The target is the addiction module antidote protein of the HigA family.

Target sequence: MVMFKPPHPGSLIAEYLEDNDISMRSLAKQLGVSAASLSKVSGGKASVSPEMALRLEAGLGISARLWLSMQAACDLHKARENTDVSGVPLHPGLVTSQGSDGTA

Starting minibinder sequence: SFEEIKEEIRKILEELAKVPKVKNSEKVKAIQKIIEVLKEKNASEETAKKLLEYFKENYDEEAYSLVLMAVEEYLAQQ

The predicted pose of the binder on its target:
Amino acid sequence: MVMFKPPHPGSLIAEYLEDNDISMRSLAKQLGVSAASLSKVSGGKASVSPEMALRLEAGLGISARLWLSMQAACDLHKARENTDVSGVPLHPGLVTSQGSDGTA
Amino acid sequence: SFEEIKEEIRKILEELAKVPKVKNSEKVKAIQKIIEVLKEKNASEETAKKLLEYFKENYDEEAYSLVLMAVEEYLAQQ
């Protein structure tokens, strides 16, 4: 299986601009946001907020839920590279009912 | 059926893997195709969960992430 990284929402915006010959300013105007705000999201310097996700859905046709899911997936992917949880046991108050992971 | 849906998703992921440098727009198209498969086959929540377990165990985290996003979107629309 080849490696896929989860789609990064910022680079997805940049790809749509390039593929459709749309400027950052033109898209920002269409979405009703500042070019600076959109540029930060596109460059990965700011996360996609729920409000921005709704605007992107309206303007680009990709659902707001998917935008937020992509953001969460990328954040979690990065966090797993930098976070060691091997020393974090399940809370003792939850141990007696723990067991099934949904495996048949 | 689980097997039919599993095979269609596998094909979508394999087609995506043929592209040497996969654009994020292509990954999103794959997610949308997976959603369409789930809708067309009227996948139950149980079937969707079994699919997630299968792809989690048999594919890398990146491919699993695409399937997870598609399943979550599909179930939210139900």
């Amino acid at each position: 299986m080849v490696m896929f990284k989860p789609p990064h929402p910022g680079s997805l915006i940049a790809e749509y601009l390039e593929d459709n010959d749309i400027s950052m300013r033109s898209l920002a105007k269409q979405l009703g946001v500042s070019a600076a705000s959109l540029s930060k999201v596109s460059g990965g310097k700011a996360s996609v907020s729920p409000e921005m996700a709704l605007r992107l859905e309206a303007g680009l046709g990709i659902s707001a839920r998917l935008w937020l899911s992509m953001q969460a997936a990328c954040d979690l992917h990065k966090a797993r590279e930098n976070t060691d949880v091997s020393g974090v046991p399940l809370h003792p108050g939850l141990v007696t009912s723990q067991g099934s992971d949904g495996t048949a | 059926s689980f097997e039919e849906i599993k095979e269609e998703i596998r094909k979508i992921l394999e087609e995506l893997a043929k592209v040497p440098k996969v654009k994020n727009s292509e990954k999103v198209k794959a997610i949308q195709k997976i959603i369409e498969v789930l809708k067309e086959k009227n996948a139950s929540e149980e079937t969707a969960k079994k699919l997630l377990e299968y792809f989690k165990e048999n594919y890398d985290e990146e491919a699993y992430s695409l399937v997870l996003m598609a399943v979550e979107e599909y179930l939210a629309q139900q």

All structures and binding effects described here are computed predictions, not laboratory measurements.

Round 1 sets K23R+E62W+A63T against the starting design, and the variant is predicted to bind tighter. In helix 4 of the binder, E62 packs only against target F4, whereas the larger W62 lies against M3, F4, K5, P6 and H77. T63 also reaches target F4, where alanine has no steady contact. In the loop before helix 2, R23 keeps the salt bridge to target D19 and adds one to E15. Any of these could contribute to the gain, and all three mutations enter the current lead.

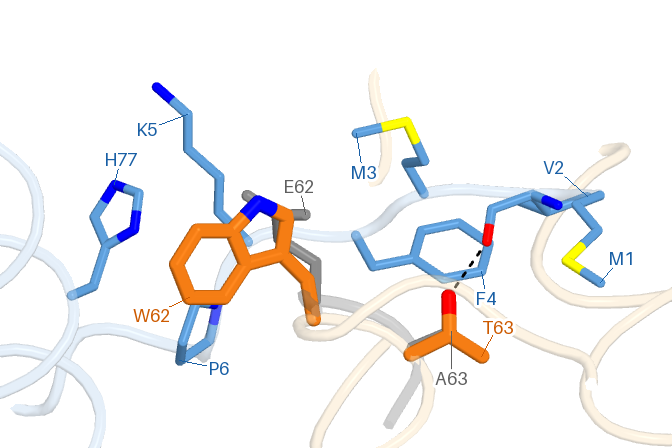
E62W and A63T beside target M3, F4, K5, P6 and H77, with old side chains in gray, new ones in orange and target residues in blue. Each close-up shows one of several predicted models, with close polar atoms joined by dashes; a bond that most other predictions lack is treated as absent in the text.

In round 2 the binder is modified by E61Y, and its predicted affinity holds about steady. The helix 4 glutamate forms a salt bridge with target R80, which tyrosine exchanges for a hydrogen bond, while binder N24 loses its packing against target L12. One polar link to R80 appears to serve about as well as the other. The current lead keeps E61.

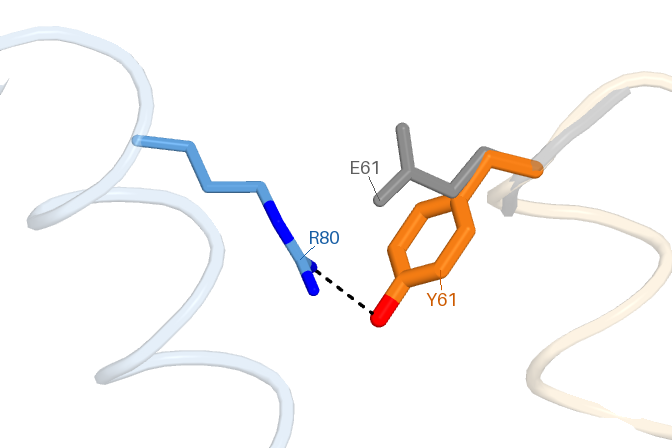
E61Y beside target R80.

For round 3, consider N24S. Relative to the current lead, predicted affinity is raised. At the start of helix 2, both residues pack against target P7 and L12 and make a backbone hydrogen bond to E15. Asparagine also bonds to target S11, whereas serine bonds to the backbone of H8. The shorter polar side chain probably fits this site better, even though binder R23 loses its salt bridge to target E15. S24 joins the current lead.

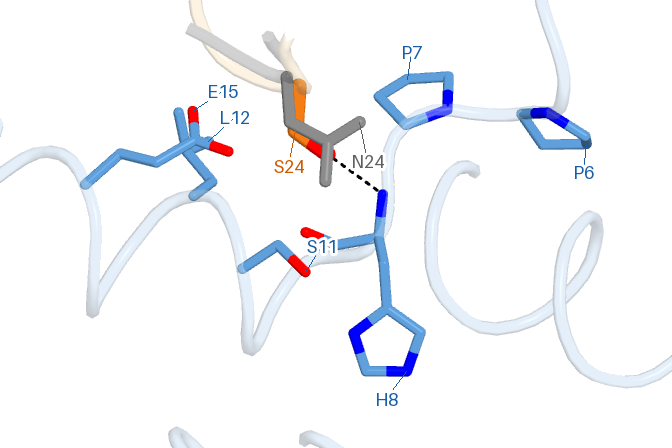
N24S among target P7, H8, S11, L12 and E15.

When W62D+E72D is introduced in round 4, the computed verdict is improved binding. D62 retains contact with target F4 and K5 but gives up P6 and H77, so the broad tryptophan ring is evidently dispensable. Farther along helix 4, E72 only grazes target R65, while D72 forms a salt bridge with it. The shorter acid may position its charge better, although the two mutations are not tested separately. Both are carried forward.

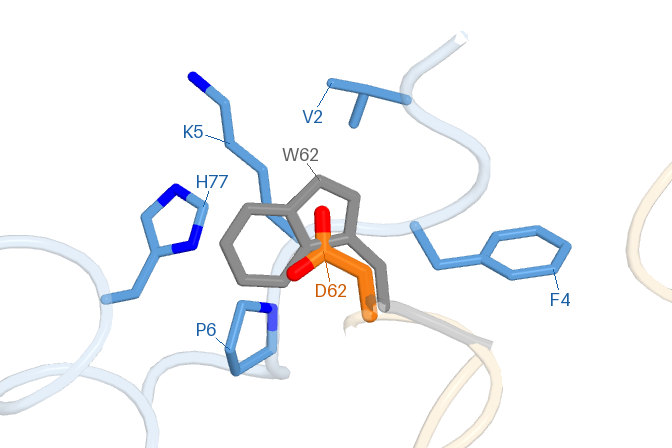
W62D beside target F4, K5, P6 and H77.

For the A17G+N58S+D60G variant of round 5, the modelled interface binds better. G17 in helix 1 only brushes target V2 and F4, position 58 in helix 3 has no steady contact before or after, and G60 in the following loop gives up most of the packing against target M3. Elsewhere, binder Y59 now packs against target M1 and T63 bonds to the backbone of target F4, while binder K27 and D62 stop packing against F4. The glycines may let the target's N-terminal segment settle differently. This variant becomes the current lead.

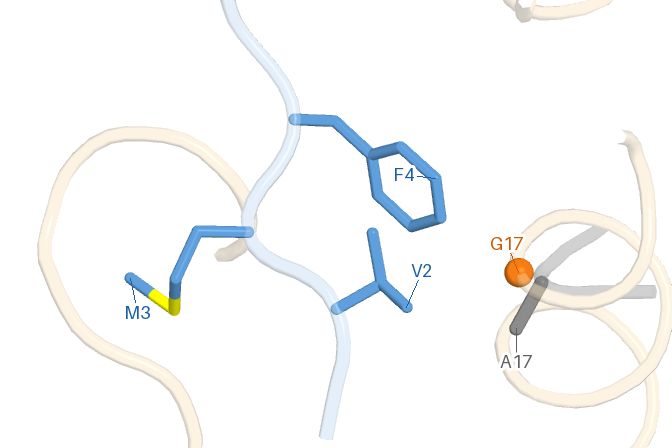
A17G near target V2, M3 and F4.

Introduced into the current lead in round 6, R23K+T63A+D72E produces a large loss in predicted binding. K23 makes the same contacts with target E15 and D19 as arginine. A63, however, has no hydroxyl to bond with the backbone of target F4, and E72 loses the salt bridge to target R65. These two losses are the likelier causes, and the variant is set aside.

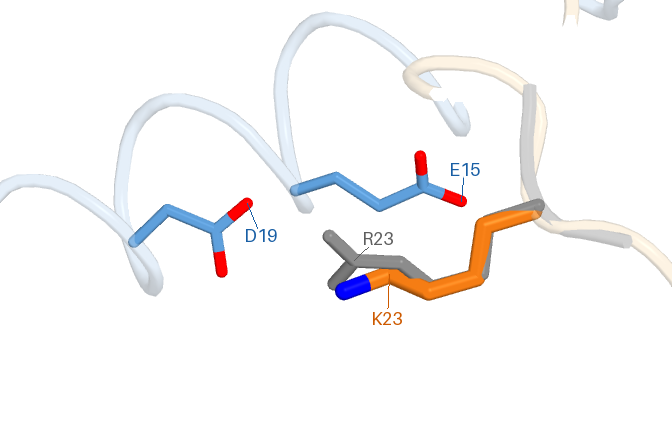
R23K beside target E15 and D19.

Round 7 compares L16F+R23V+E73L with the current lead, and the variant is predicted to bind far more weakly. It cannot be placed reliably on the target, so only the old contacts offer clues. Binder L16 packs against target F4, R23 pairs with target D19, and E73 hydrogen-bonds to target S63. Valine and leucine cannot supply those polar links, and phenylalanine may crowd F4. None of the mutations is kept.

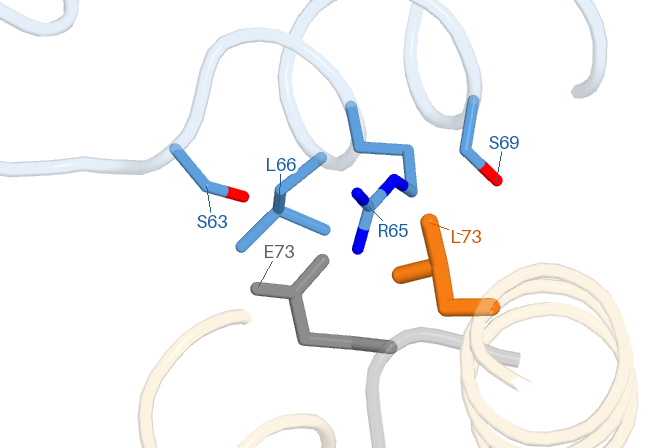
E73L near target S63, R65, L66 and S69.

In round 8 the binder is altered by G17W+S24N+M69V, and its predicted affinity falls sharply. Again no dependable bound structure emerges. Tryptophan adds bulk where glycine lies close to target V2 and F4, and N24 reverses the gain of round 3. Valine is probably too short to replace M69 of helix 4, which spans target P7, L66, S69, M70 and A73. The current lead is unchanged.

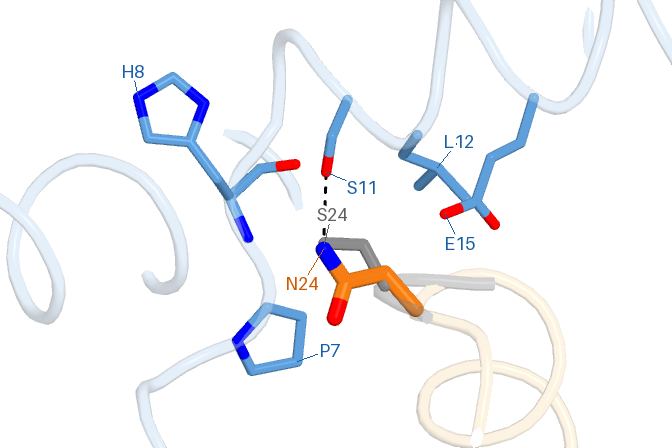
S24N among target P7, H8, S11, L12 and E15.

Consider S24V+Q32G in round 9. Predicted affinity is lowered relative to the current lead. V24 preserves the packing against target P7, S11 and L12 but loses the bond to the H8 backbone, and binder V28 slips off target P7. This suggests that the serine hydroxyl matters. Position 32 has no steady target contact in either form, though glycine there could destabilize helix 2. Neither mutation is retained.

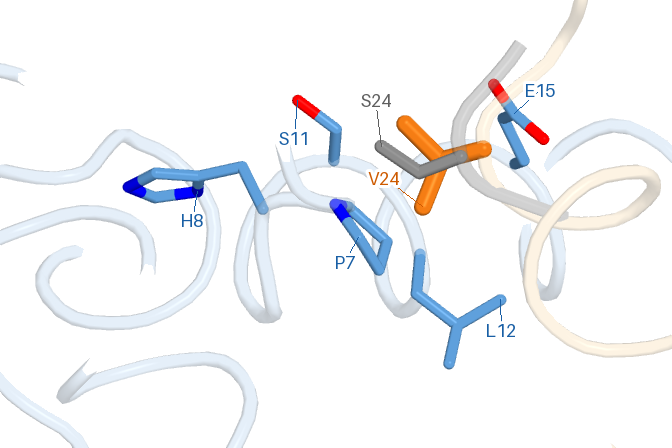
S24V with target P7, H8, S11, L12 and E15.

If D72E+A76W is introduced, as in round 10, the predicted verdict is impaired binding. Both positions face target R65 from helix 4. Lengthening the acid at 72 again breaks the salt bridge, while W76 packs against R65 as alanine does and finds no new partner. The result agrees with rounds 4 and 6 in suggesting that side-chain length matters as well as charge at 72. The current lead stands.

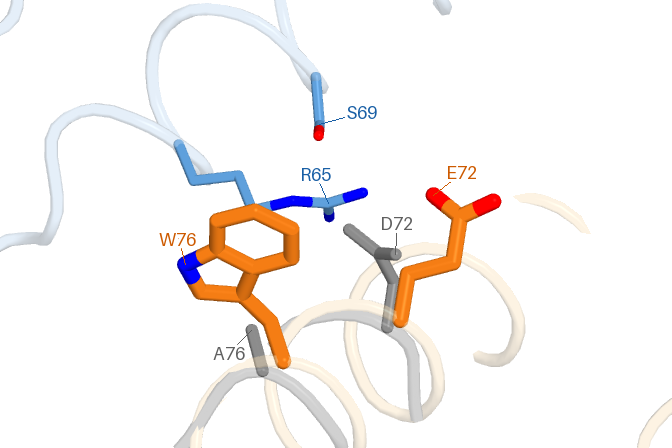
D72E and A76W beside target R65 and S69.

For the L16R+S24Y+Y59V variant of round 11, the computed interface binds far worse. R16 and V59 lose their respective contacts with target F4 and M1. Y24 reaches target P9 and M70 but lacks the bond to the H8 backbone. The binder also shifts, pulling its V22 off target F4 and its K27 off target K5 and P7. The tyrosine's wider packing apparently cannot offset a looser hold on the target's N-terminal segment, and the variant is dropped.

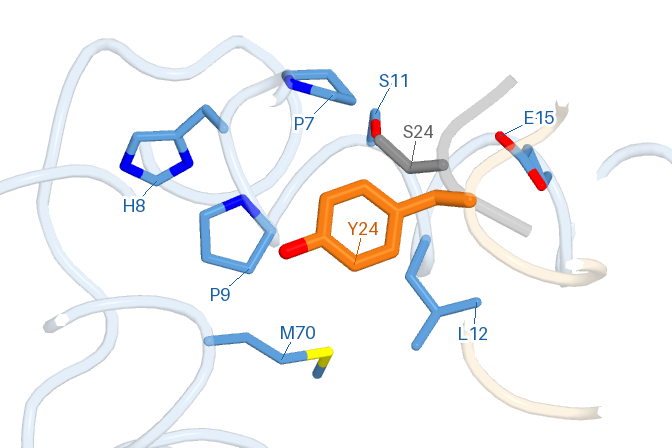
S24Y among target P7, H8, P9, L12, E15 and M70.

Placed in the current lead in round 12, K27M+D72E+E73K produces a large predicted loss of binding. M27 in helix 2 packs against target P6 and P7 but cannot make lysine's hydrogen bond to the K5 backbone. E72 forfeits the salt bridge to target R65. K73 loses the hydrogen bond to target S63 and brings a positive charge next to R65. Each mutation removes a polar link, so all may share in the loss, and none is adopted.

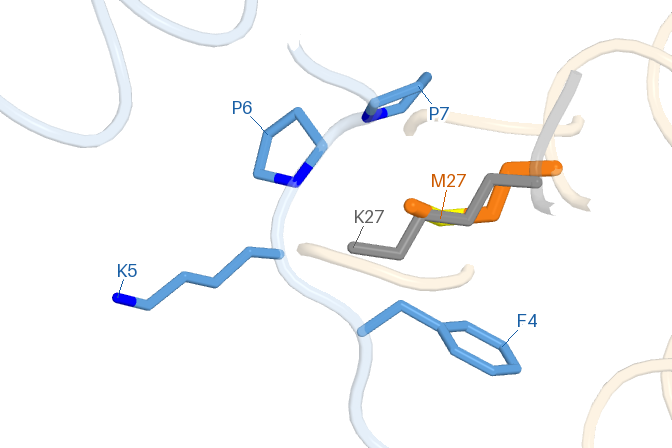
K27M beside target F4, K5, P6 and P7.

Round 13 sets K27G+D62P+D72G against the current lead, and the variant is expected to bind far more weakly. No trustworthy placement on the target is found. The glycines remove side chains that bond to the target's K5 backbone and R65. In the current lead, D62 packs against target K5, P6 and H77 and hydrogen-bonds to H77; proline lacks its carboxylate and may also distort helix 4. The variant is discarded.

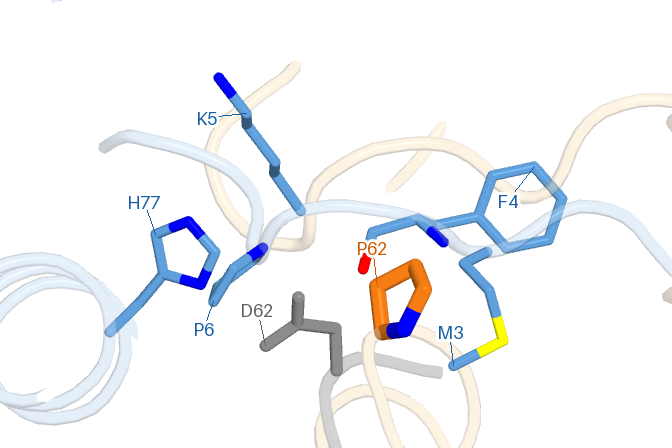
D62P, laid onto the earlier design's pose, near target F4, K5, P6 and H77.

In round 14 the binder receives R23Y+Y59G+L66Q, and its computed affinity falls steeply. Y23 still rests against target E15 but has no charge to pair with D19, and G59 loses target M1. Binder L66, in helix 4, packs against target F4 and P7, whereas the polar Q66 merely skims K5 and P7. Binder T63 also loses its bond to the F4 backbone. Lost nonpolar packing and lost charge pairing may both count, and the current lead is retained.

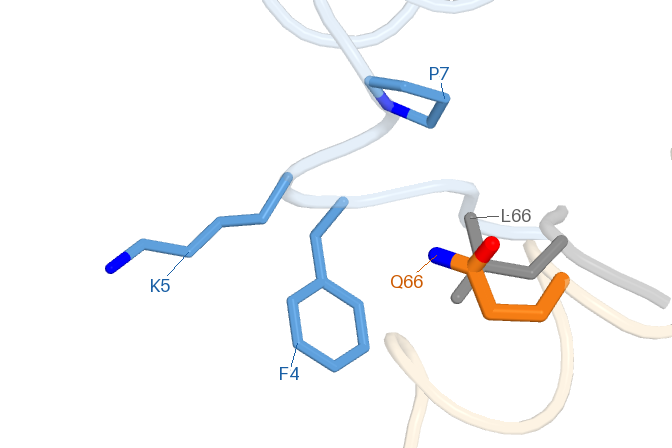
Binder mutation L66Q beside target F4, K5 and P7.

For round 15, consider D62S+S65K. Modelled affinity is lower than that of the current lead. S62 packs against target F4 and bonds to its backbone, but abandons K5, P6 and H77. Binder S65 lightly touches target P6, and K65 finds no steady partner. Binder Y59 also loses target M1, and E61 its salt bridge to target R80. The new bond seems too little to repay these losses, so neither mutation is carried forward.

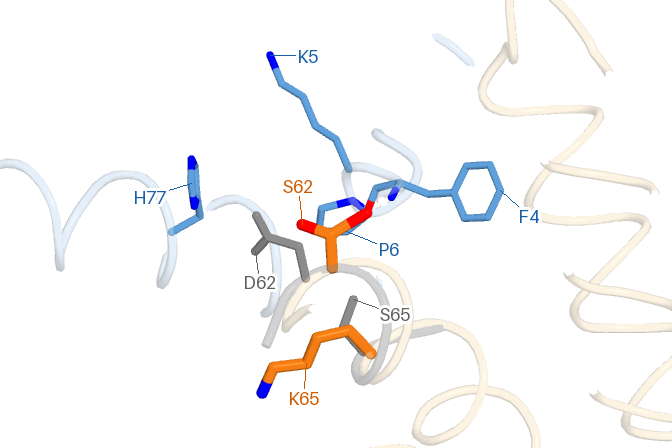
D62S and S65K near target F4, K5, P6 and H77.

With G17A+S24N+T63A in round 16, the predicted verdict is severely impaired binding. A17 packs more fully against target V2 and F4, but N24 loses the hydrogen bond to the target's H8 backbone and A63 the one to its F4 backbone. The polar links from binder E61 and D62 to target R80 and H77 also disappear. Extra packing appears to be a poor substitute for these directional bonds. The current lead stays as it is.

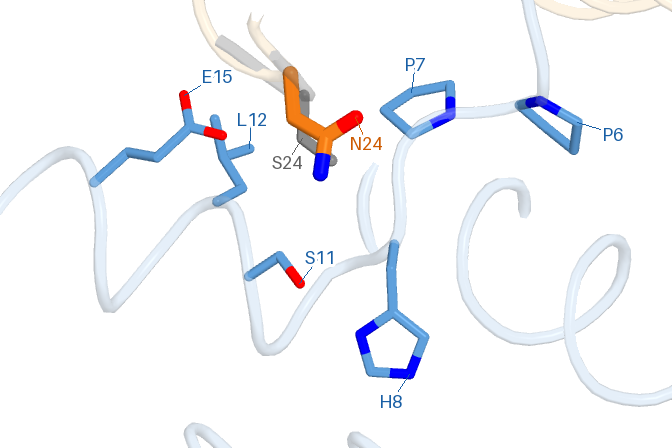
S24N beside target P6, P7, H8, S11, L12 and E15.

For the K27Q+D62T variant of round 17, the interface is predicted to bind worse. Q27 reproduces lysine's contacts with the target's K5 backbone and P7. T62 packs against target F4 and K5 but loses P6 and H77, while binder V28 loses target P7 and T63 its bond to the F4 backbone. The contacts point more toward position 62, although removing the charge at 27 may also matter. The variant is not kept.

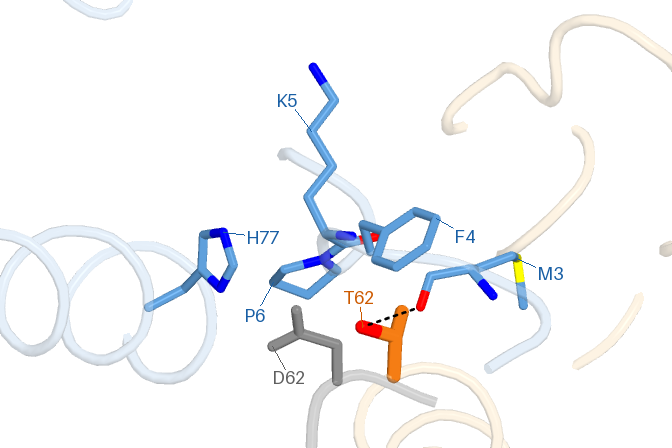
D62T beside target F4, K5, P6 and H77.

Introduced in round 18, I31V+M69Q produces a large loss in computed binding. The shorter V31 in helix 2 scarcely reaches target L66, against which isoleucine packs. Q69 keeps target L66 but loses P7, S69, M70 and A73. A polar amide probably suits this largely nonpolar patch less well than methionine, though the two mutations' shares cannot be separated. Both are rejected.

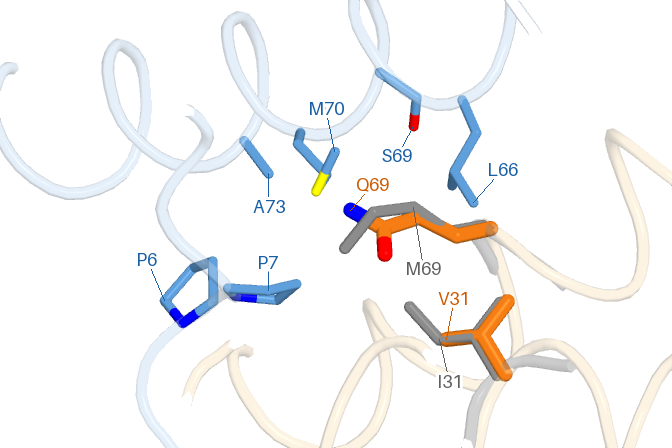
M69Q and I31V near target P7, L66, S69, M70 and A73.

The best design overall is the one from round 5. It carries A17G+K23R+N24S+N58S+D60G+E62D+A63T+E72D and is predicted to bind far better than the starting design, with a confidently modelled interface.

Final sequence: SFEEIKEEIRKILEELGKVPKVRSSEKVKAIQKIIEVLKEKNASEETAKKLLEYFKESYGEDTYSLVLMAVDEYLAQQ

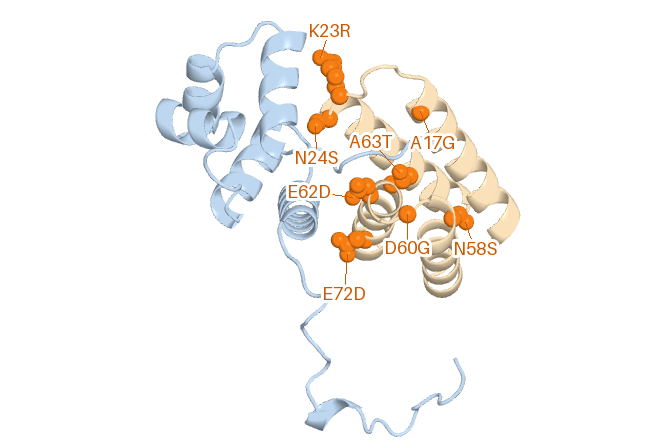
The whole final complex, with the target in pale blue, the binder in pale orange and the side chains that differ from the start as orange spheres.

The predictions favor a binder that uses helices 2 and 4 to hold both the target's N-terminal segment and the helices beside it. Nonpolar side chains supply much of the packing: binder L16, V22 and L66 against target F4, binder V28, I31 and M69 across the patch formed by target P7, L12, L66 and M70, and binder Y59 against target M1. Glycine at binder positions 17 and 60 may leave that segment room to settle.

Around this packing, the models favor hydrogen bonds to the target's backbone, from binder S24 to H8, K27 to K5 and T63 to F4. Serine at 24 has the clearest support, because it gives a gain on its own; the other preferences are inferred from combined mutations. Complementary polar groups complete the interface, with binder R23 facing target D19, D62 facing H77, E73 facing S63, and D72, in preference to the longer glutamate, facing R65. Binder position 61 accepts either glutamate or tyrosine opposite target R80.

The predictions disfavor variants that put a larger or nonpolar residue at binder position 24, shorten or add polarity to the packing side chains, or replace T63 or the aspartates at 62 and 72. Above all, they argue against adding bulk at the expense of a well-placed hydrogen bond or salt bridge.